Interviewer: The binder covers a mostly helical face of a betaproteobacterial ribosome hibernation-promoting factor of the HPF/YfiA family, where aromatic and charged side chains lie together. It is an antibody Fv, numbered sequentially along each chain.

The target is: MMQLDIQTNGFSITEGIRHYTTQRMQFALDRNDGQIIHARVSLADINGPRGGIDKRCQINLALVGQNNIVIEDTEADLYVAIDRASGRCERTLVRRLERLRQHSHDSATIKLADEE

The starting binder is: VH: DVQLQESGPSLVKPSQTLSLTCSVTGDSISKRYWSWIRKFPGNRLEYMGYVYSNGSTNYNPSLKSRISITRDTSKNQYYLDLNSVTTEDTATYYCANWILRYWGQGTLVTVSA VL: DIVLTQSPATLSVTPGNSVSLSCRASQSIFLALHWYQQKSHESPRLLIKFVKSLLSGIPSRFSGSGSGTDFTLSINSVETEDFGMYFCQQSYIYDKTFGGGTKLEIK

Here is the predicted structure of the unmutated complex.
């Protein structure tokens, strides 16, 4: 499921930010959404108008039968935060799915190790 | 893998509506975004717009008064309607997913009297 | 509209040599730049997403660089299967646009 929940804190989302976030997440999840219940992206301006420039992007993927994947990146530029968080999300998702495939194969083929 | 295939007439007369179907296999069109793109003679590519499975759309502003993209999730198909065509709409039409990773084979549509 | 200008329009190369293809955007598009290959009678094929991320199955001789307005696709040691059209495409805004293309042909 590629339905995306984008939430903002401390500012109003623009169509530009919505589009870029959606684009990045569509690329990051690609065809791997069979294991994903939903995806949430939380965007925040941590310092607000007080002279801070910290923009946070947090990505939460809820997975079937697994702990969530939670990625957080904070940058001076919101688009940079979105870019880096989504890239790490993609890599983490791919690694998680590879481990699941290996564990399923190991369990079905070789039921010898109760280690880990 | 997802596969997309365009179908529809190859010849349309000026002032008529160009109507194409994209059939999707290997994936459900539900909860996803789906695009139409065209390539003119001379190799210029133009993004036409997208539809989301709930019927929401976004269209290229240059086409907004003439374009309609719709879907039928029960048939796993989505559609392009382009009204009031002229010879300048002669192109190869492609369907693709929203990020433009998976493309159909393309279908040439000629607009000619 | 965001205009993408590709240069050169045609690039002739002997297989084994390396080439670089240019794409320039009319305004900053950050990293929202993607590269496609289209061979005769085929659909476009996505090679590189977000400037430098190669898609699975794309040979490592392809690489991308740039940011903002200036972007480059590089092919190290061109092979005969690489000849065809190359397009850049921006997704920074909803109104996605493509460059005019570079034809890579055998010298």
């Amino acid at each position: 499921m590629m339905q995306l929940d984008i939430q903002t804190n401390g500012f109003s989302i623009t169509e530009g930010i919505r589009h870029y976030t959606t684009q990045r997440m569509q690329f990051a999840l690609d065809r791997n959404d069979g294991q994903i219940i939903h995806a949430r992206v939380s965007l925040a301006d941590i310092n607000g108008p007080r002279g801070g420039i910290d923009k946070r992007c947090q990505i939460n993927l809820a997975l079937v039968g697994q702990n969530n994947i939670v990625i957080e990146d904070t940058e001076a530029d919101l688009y940079v935060a979105i870019d880096r968080a989504s890239g790490r999300c993609e890599r983490t998702l791919v690694r998680r799915l590879e481990r699941l495939r290996q564990h399923s194969h190991d369990s079905a083929t070789i039921k010898l190790a109760d280690e880990e | 893998d997802v596969q997309l295939q365009e179908s529809g007439p190859s010849l349309v007369k000026p002032s008529q509506t160009l109507s194409l179907t994209c059939s999707v296999t290997g994936d459900s069109i539900s909860k996803r975004y789906w695009s139409w793109i065209r390539k003119f003679p001379g190799n210029r590519l133009e993004y036409m717009g997208y539809v989301y499975s709930n019927g929401s759309t976004n269209y290229n502003p240059s086409l907004k008064s003439r374009i309609s993209i719709t879907r039928d999730t029960s048939k796993n198909q989505y559609y392009l309607d382009l009204n009031s065509v002229t010879t300048e709409d002669t192109a190869t039409y492609y369907c693709a997913n929203w990020i433009l990773r998976y493309w159909g084979q393309g279908t040439l549509v000629t607009v000619s009297a | 509209d965001i205009v993408l200008t590709q240069s050169p329009a045609t690039l002739s190369v002997t297989p084994g040599n390396s080439v670089s293809l240019s794409c320039r955007a009319s305004q900053s598009i950050f990293l929202a730049l993607h590269w496609y290959q289209q061979k005769s009678h085929e659909s476009p094929r996505l090679l590189i997403k977000f400037v430098k991320s190669l898609l699975s199955g794309i040979p490592s001789r392809f690489s991308g660089s740039g940011s903002g307005t200036d972007f480059t696709l590089s092919i190290n040691s061109v092979e005969t299967e690489d000849f065809g059209m190359y397009f850049c495409q921006q997704s920074y805004i909803y109104d996605k646009t493509f460059g005019g293309g570079t034809k890579l042909e055998i010298k």

What are we judging it by?

Designer: Every structure and every effect on binding here is computed, and none is measured. Each variant is compared with the template, the best design so far. Residues called heavy or light are the binder's; all others are the target's.

Interviewer: Light L31 grazes Y20 and D83, and light Y92 grazes H19 and Y79. How would you describe the impact of light L31S with Y92F on binding?

Designer: Positive, the prediction says, so this becomes the template. Light S31 hydrogen-bonds to Y20, R24 and D83, and light F92 rests against Y20 and Y79, though light F30 loses Y20 and V80. A small hydroxyl probably suits those polar partners better than leucine, but the edits share the credit.

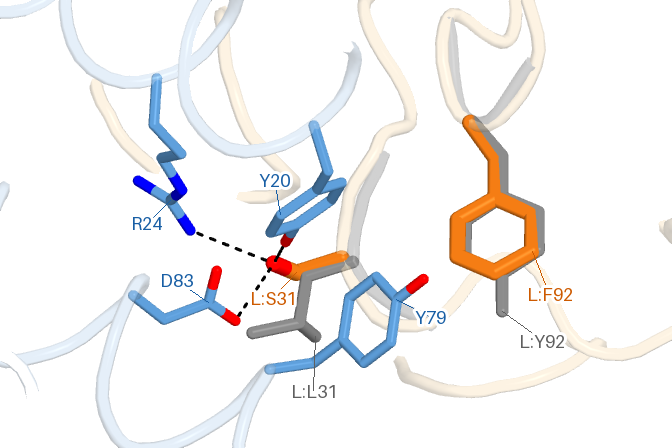
Light L31S and Y92F near Y20, R24, Y79 and D83, with old side chains gray, new ones orange and target residues blue. In every panel, a dashed line is a polar contact in that particular model; a bond that most other predictions lack is treated as absent in the text.

Interviewer: Heavy W98 lies across H19, T22, Q23 and Q26, while light S56 brushes R31. Would you keep a variant with heavy W98T and light S56I?

Designer: Either way; predicted binding hardly shifts, so the template stays. The threonine only skims Q26, the isoleucine finds no lasting partner, and light S91 gains a hydrogen bond to Q23. The tryptophan seems less essential than its broad contact suggests.

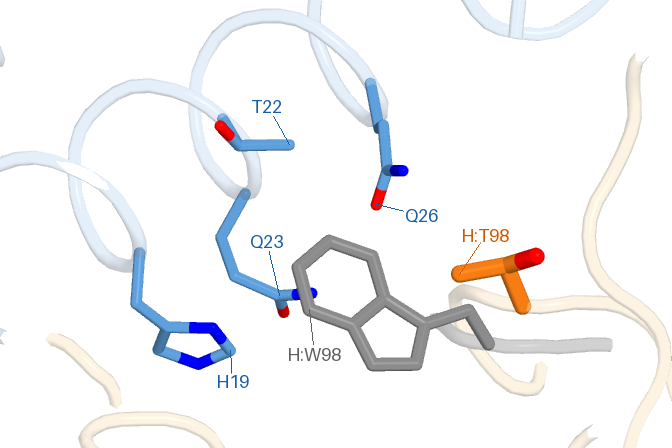
Heavy W98T with H19, T22, Q23 and Q26.

Interviewer: Light S91 sits against Q23 and makes a backbone hydrogen bond to H19. Suppose light S91A were present. Would the binder be poorer?

Designer: Yes, it is predicted to be poorer. Alanine keeps both contacts and light L46 reaches F27, but light S31 loses its hydrogen bonds to Y20, R24 and D83. The cost may come from a shift in the neighboring loop.

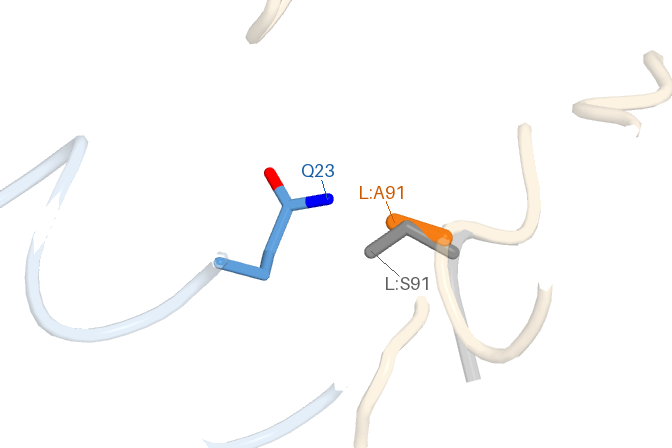
Light S91A beside Q23.

Interviewer: Heavy K31 just reaches M1, and heavy W98 still covers H19, T22, Q23 and Q26. What is the impact of heavy K31M with W98K?

Designer: Strongly negative, most likely. The prediction no longer settles on a reliable complex, so there are no new contacts to read. Since threonine was tolerated at heavy 98, lysine's charge is a suspect, but heavy K31M could contribute.

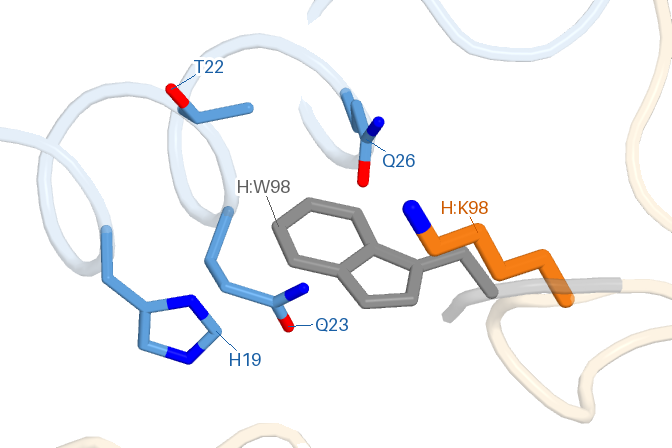
Heavy W98K with H19, T22, Q23 and Q26.

Interviewer: Light F30 leans on Y79, and light I93 has a backbone hydrogen bond to H19. Keep or drop light F30I with I93V?

Designer: It makes little difference to computed binding, and the template stands. Isoleucine still meets Y79, while valine only grazes H19. Apparently neither the ring nor that bond is indispensable.

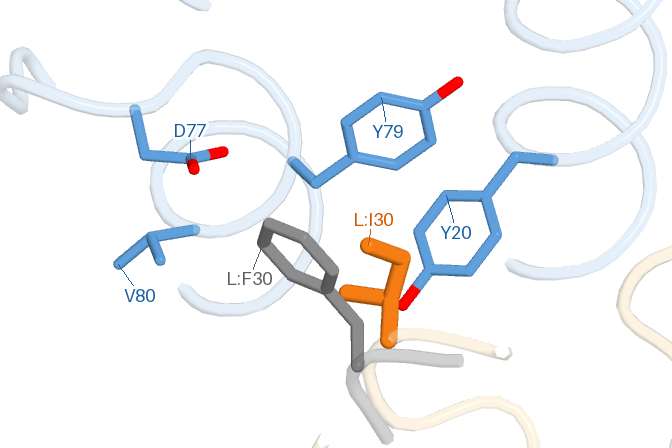
Light F30I with Y20, D77, Y79 and V80.

Interviewer: Back to heavy K31 and its faint contact with M1. Would heavy K31Y make a poorer binder?

Designer: No, about as good as before in the prediction. The ring settles against M1, and light S91 hydrogen-bonds to Q23. Extra contact with the target's possibly mobile terminus seems to buy little, so we keep lysine.

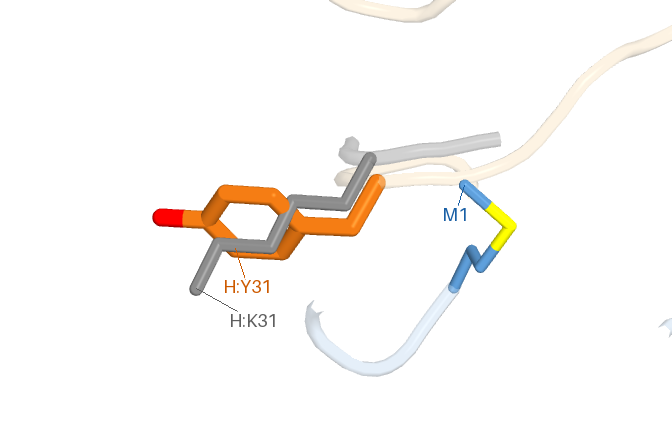
Heavy K31Y beside M1.

Interviewer: Light F30 touches Y79, light I93 bonds to H19, and light Y94 rests on H19 while hydrogen-bonding to E15. How do light F30G, I93T and Y94S together affect binding?

Designer: Negligibly, most likely, so the template is unchanged. Glycine makes no stable contact, and the threonine and serine merely brush H19. Losing so much at no predicted cost suggests these side chains are peripheral.

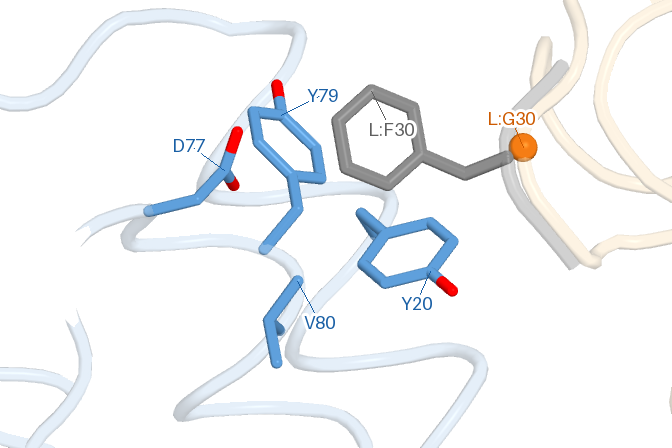
Light F30G with Y20, D77, Y79 and V80.

Interviewer: Light F92 lies against Y20 and Y79, and light Y94 meets E15 and H19. Would you keep light F92N with Y94R?

Designer: Either way; modelled binding is about level, and we stay with the template. Arginine forms a salt bridge with E15, and light S91 bonds to Q23. However, asparagine only skims H19 and Y20, and light S31 loses its bonds to Y20 and R24. Gains and losses may cancel.

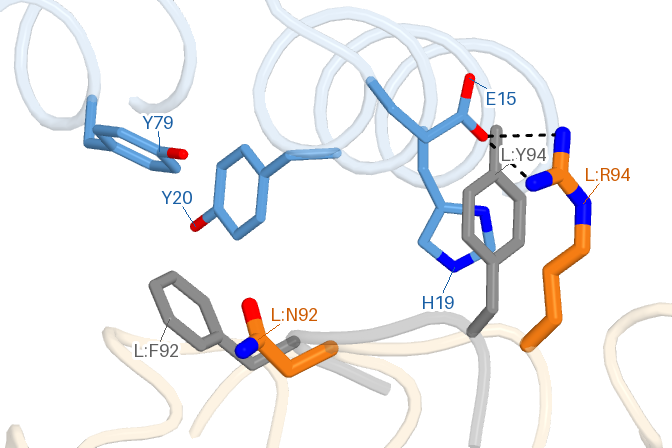
Light F92N and Y94R with E15, H19, Y20 and Y79.

Interviewer: Suppose that same light F92, against Y20 and Y79, takes the edit F92W. A poorer binder?

Designer: No, a better one by prediction, and our new template. Tryptophan keeps both tyrosines, and light F30 now reaches Y20, V80 and D83, although light S31 gives up its bond to R24. The broader ring probably fills this aromatic patch more completely. Here a single edit earns the credit.

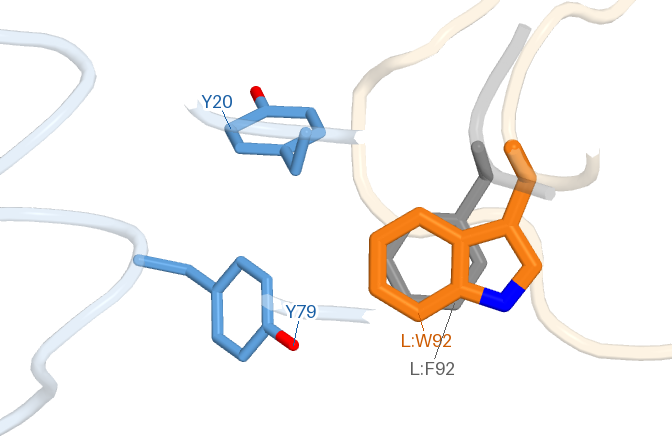
Light F92W with Y20 and Y79.

Interviewer: Heavy K31 now lies against M1, bonded backbone to backbone. Light K49, a framework residue, rests on F27 and forms a salt bridge with E90. What is the impact of heavy K31M with light K49H?

Designer: Very negative, most likely. Histidine keeps F27 but loses E90, and methionine hardly reaches M1. Heavy I99 also leaves Q26, and heavy R101 comes near the similarly charged R31. Histidine is shorter and mostly neutral, so the lost salt bridge is a plausible cause, though neither edit is isolated.

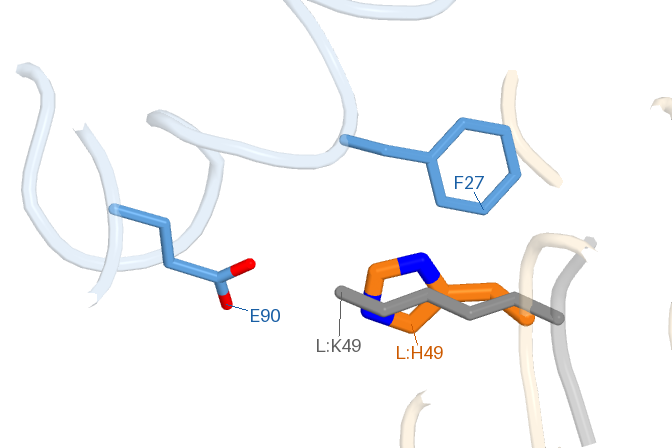
Light K49H with F27 and E90.

Interviewer: Light S31 now only brushes Y20 and D83. Light S91 bonds to H19 and Q23 through the backbone, with a further hydrogen bond to Q23. Keep or drop light S31H with S91V?

Designer: Drop it; predicted binding suffers badly. Histidine bonds to D83, light A32 meets Y20 and light L46 meets F27. Valine keeps the H19 bond but only presses against Q23. As with alanine, a nonpolar side chain may fit poorly here, though the histidine could share the blame.

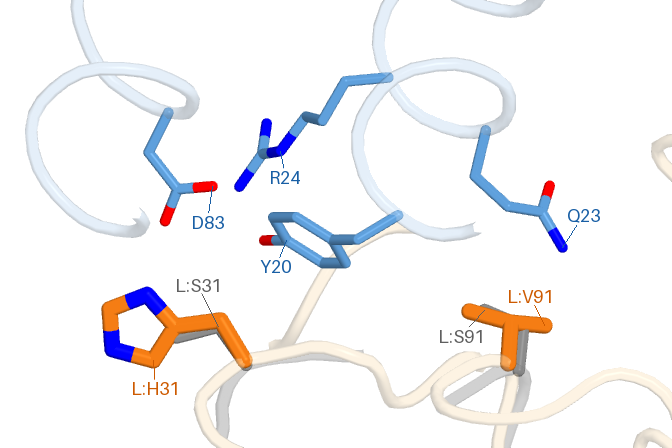
Light S91V and S31H with Y20, Q23, R24 and D83.

Interviewer: Light F50 nestles among Y20, Q23, R24 and F27. With light F50E, would the binder be poorer?

Designer: Yes, far poorer in the prediction. Glutamate forms a salt bridge with R24 and still touches F27, but it loses Y20 and Q23, and light S91 stops hydrogen-bonding to Q23. The charge pair probably cannot repay the lost ring contact and the cost of taking a carboxylate out of water.

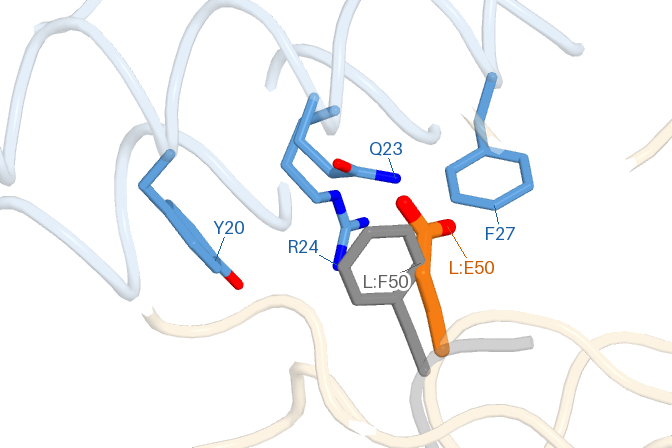
Light F50E with Y20, Q23, R24 and F27.

Interviewer: Light K49 again, on F27 and paired with E90. How would you describe the impact of light K49R?

Designer: Heavily negative, most likely. Arginine keeps both contacts, but it and heavy R101 now sit close to the positive R31. Repulsion may explain it. Heavy R101 also approached R31 in the histidine variant, so this spot seems to need lysine's shape as well as its charge.

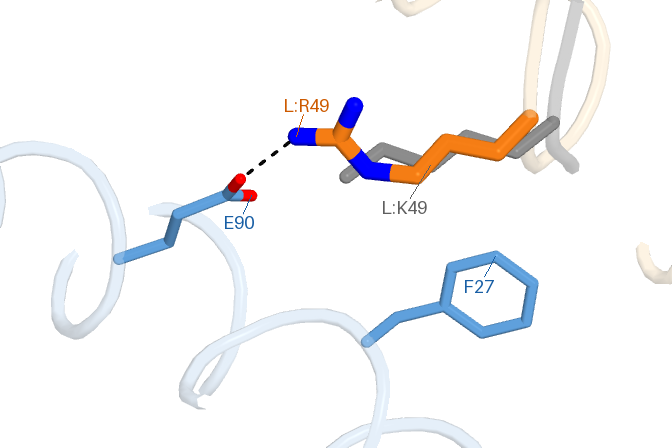
Light K49R with F27 and E90.

Interviewer: Heavy K31 holds M1, heavy I99 lies against Q26 and F27, and light S91 bonds to H19 and Q23. Would you keep heavy K31V and I99W with light S91H?

Designer: Drop it; binding is expected to suffer greatly. No dependable arrangement of the complex emerges. Two larger side chains may crowd the target helix, but I cannot single out an edit.

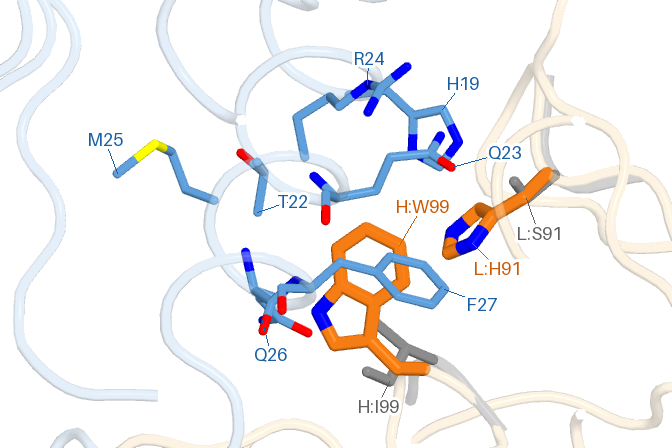
Heavy I99W and light S91H, laid onto the template's pose, with H19, T22, Q23, R24, M25, Q26 and F27.

Interviewer: Heavy R32 forms a salt bridge with D33, light F30 touches Y20, Y79, V80 and D83, and light S91 bonds to H19 and Q23. Suppose heavy R32K, light F30R and light S91G were present. Would the binder be poorer?

Designer: No, it is predicted to be better, and it becomes the template. Lysine keeps D33, while arginine pairs with D77 and lies against Y79. Glycine retains both backbone bonds, light H34 bonds to Q23, and light S31 regains R24. Heavy D27 does come near D33, a like charge. The new salt bridge and extra room around Q23 may both help, but their shares are unknown.

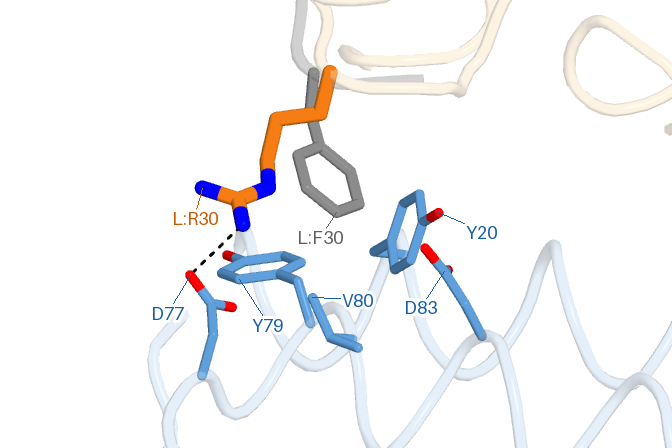
Light F30R with Y20, D77, Y79, V80 and D83.

Interviewer: Heavy R101 forms a salt bridge with D30. What is the impact of heavy R101K?

Designer: Negligible, most likely, so arginine stays. Lysine lies against D30 and keeps the bridge, while light K49 loses a hydrogen bond to the backbone of F27. Either positive side chain seems to serve.

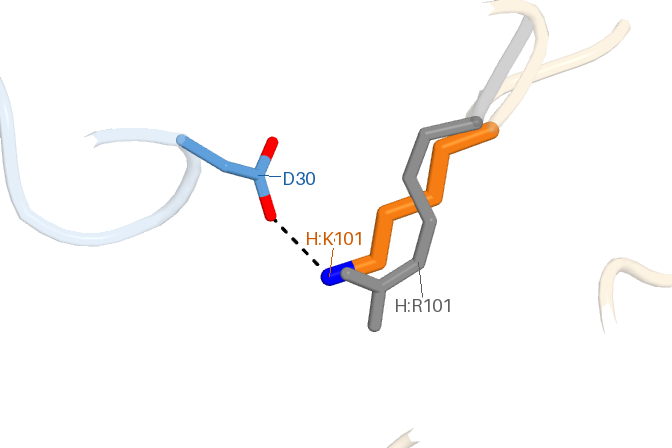
Heavy R101K beside D30.

Interviewer: Which design comes out best overall?

Designer: The one carrying heavy R32K and light F30R, L31S, S91G and Y92W. It is predicted to bind far better than the start, with a confidently modelled interface.

Its sequence is: VH: DVQLQESGPSLVKPSQTLSLTCSVTGDSISKKYWSWIRKFPGNRLEYMGYVYSNGSTNYNPSLKSRISITRDTSKNQYYLDLNSVTTEDTATYYCANWILRYWGQGTLVTVSA VL: DIVLTQSPATLSVTPGNSVSLSCRASQSIRSALHWYQQKSHESPRLLIKFVKSLLSGIPSRFSGSGSGTDFTLSINSVETEDFGMYFCQQGWIYDKTFGGGTKLEIK

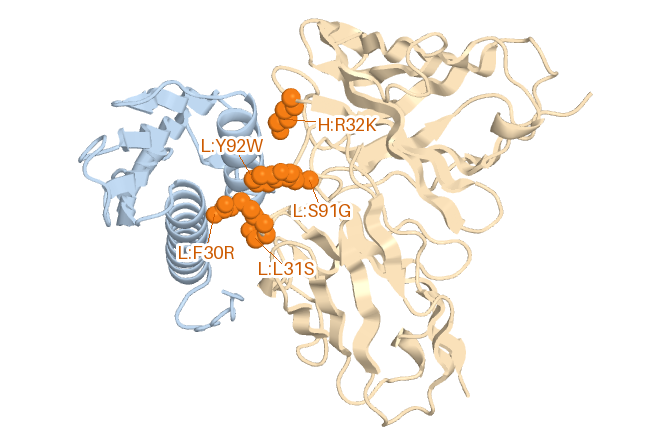
The final complex, with the target pale blue, the binder pale orange and side chains that differ from the start as orange spheres.

Interviewer: So what does this target want from a binder?

Designer: The predictions favor aromatic rings at light 50, against Q23, R24 and F27, and at light 92, where tryptophan covers Y20 and Y79. They favor lysine specifically at light 49, spanning F27 and E90. Glycine or serine at light 91 suits the close approach to H19 and Q23, and serine at light 31 offers hydrogen bonds to Y20 and R24.

Heavy W98 and I99 cover the helix, though threonine can replace the tryptophan. Positive side chains at heavy 32, heavy 101 and light 30 meet D33, D30 and D77, while light 30, 93 and 94 tolerate considerable change.

The predictions argue against glutamate at light 50, arginine at light 49 near R31, and nonpolar or bulky side chains at light 91. Lysine at heavy 98 and tryptophan at heavy 99 are also suspect, though they appear only alongside other edits.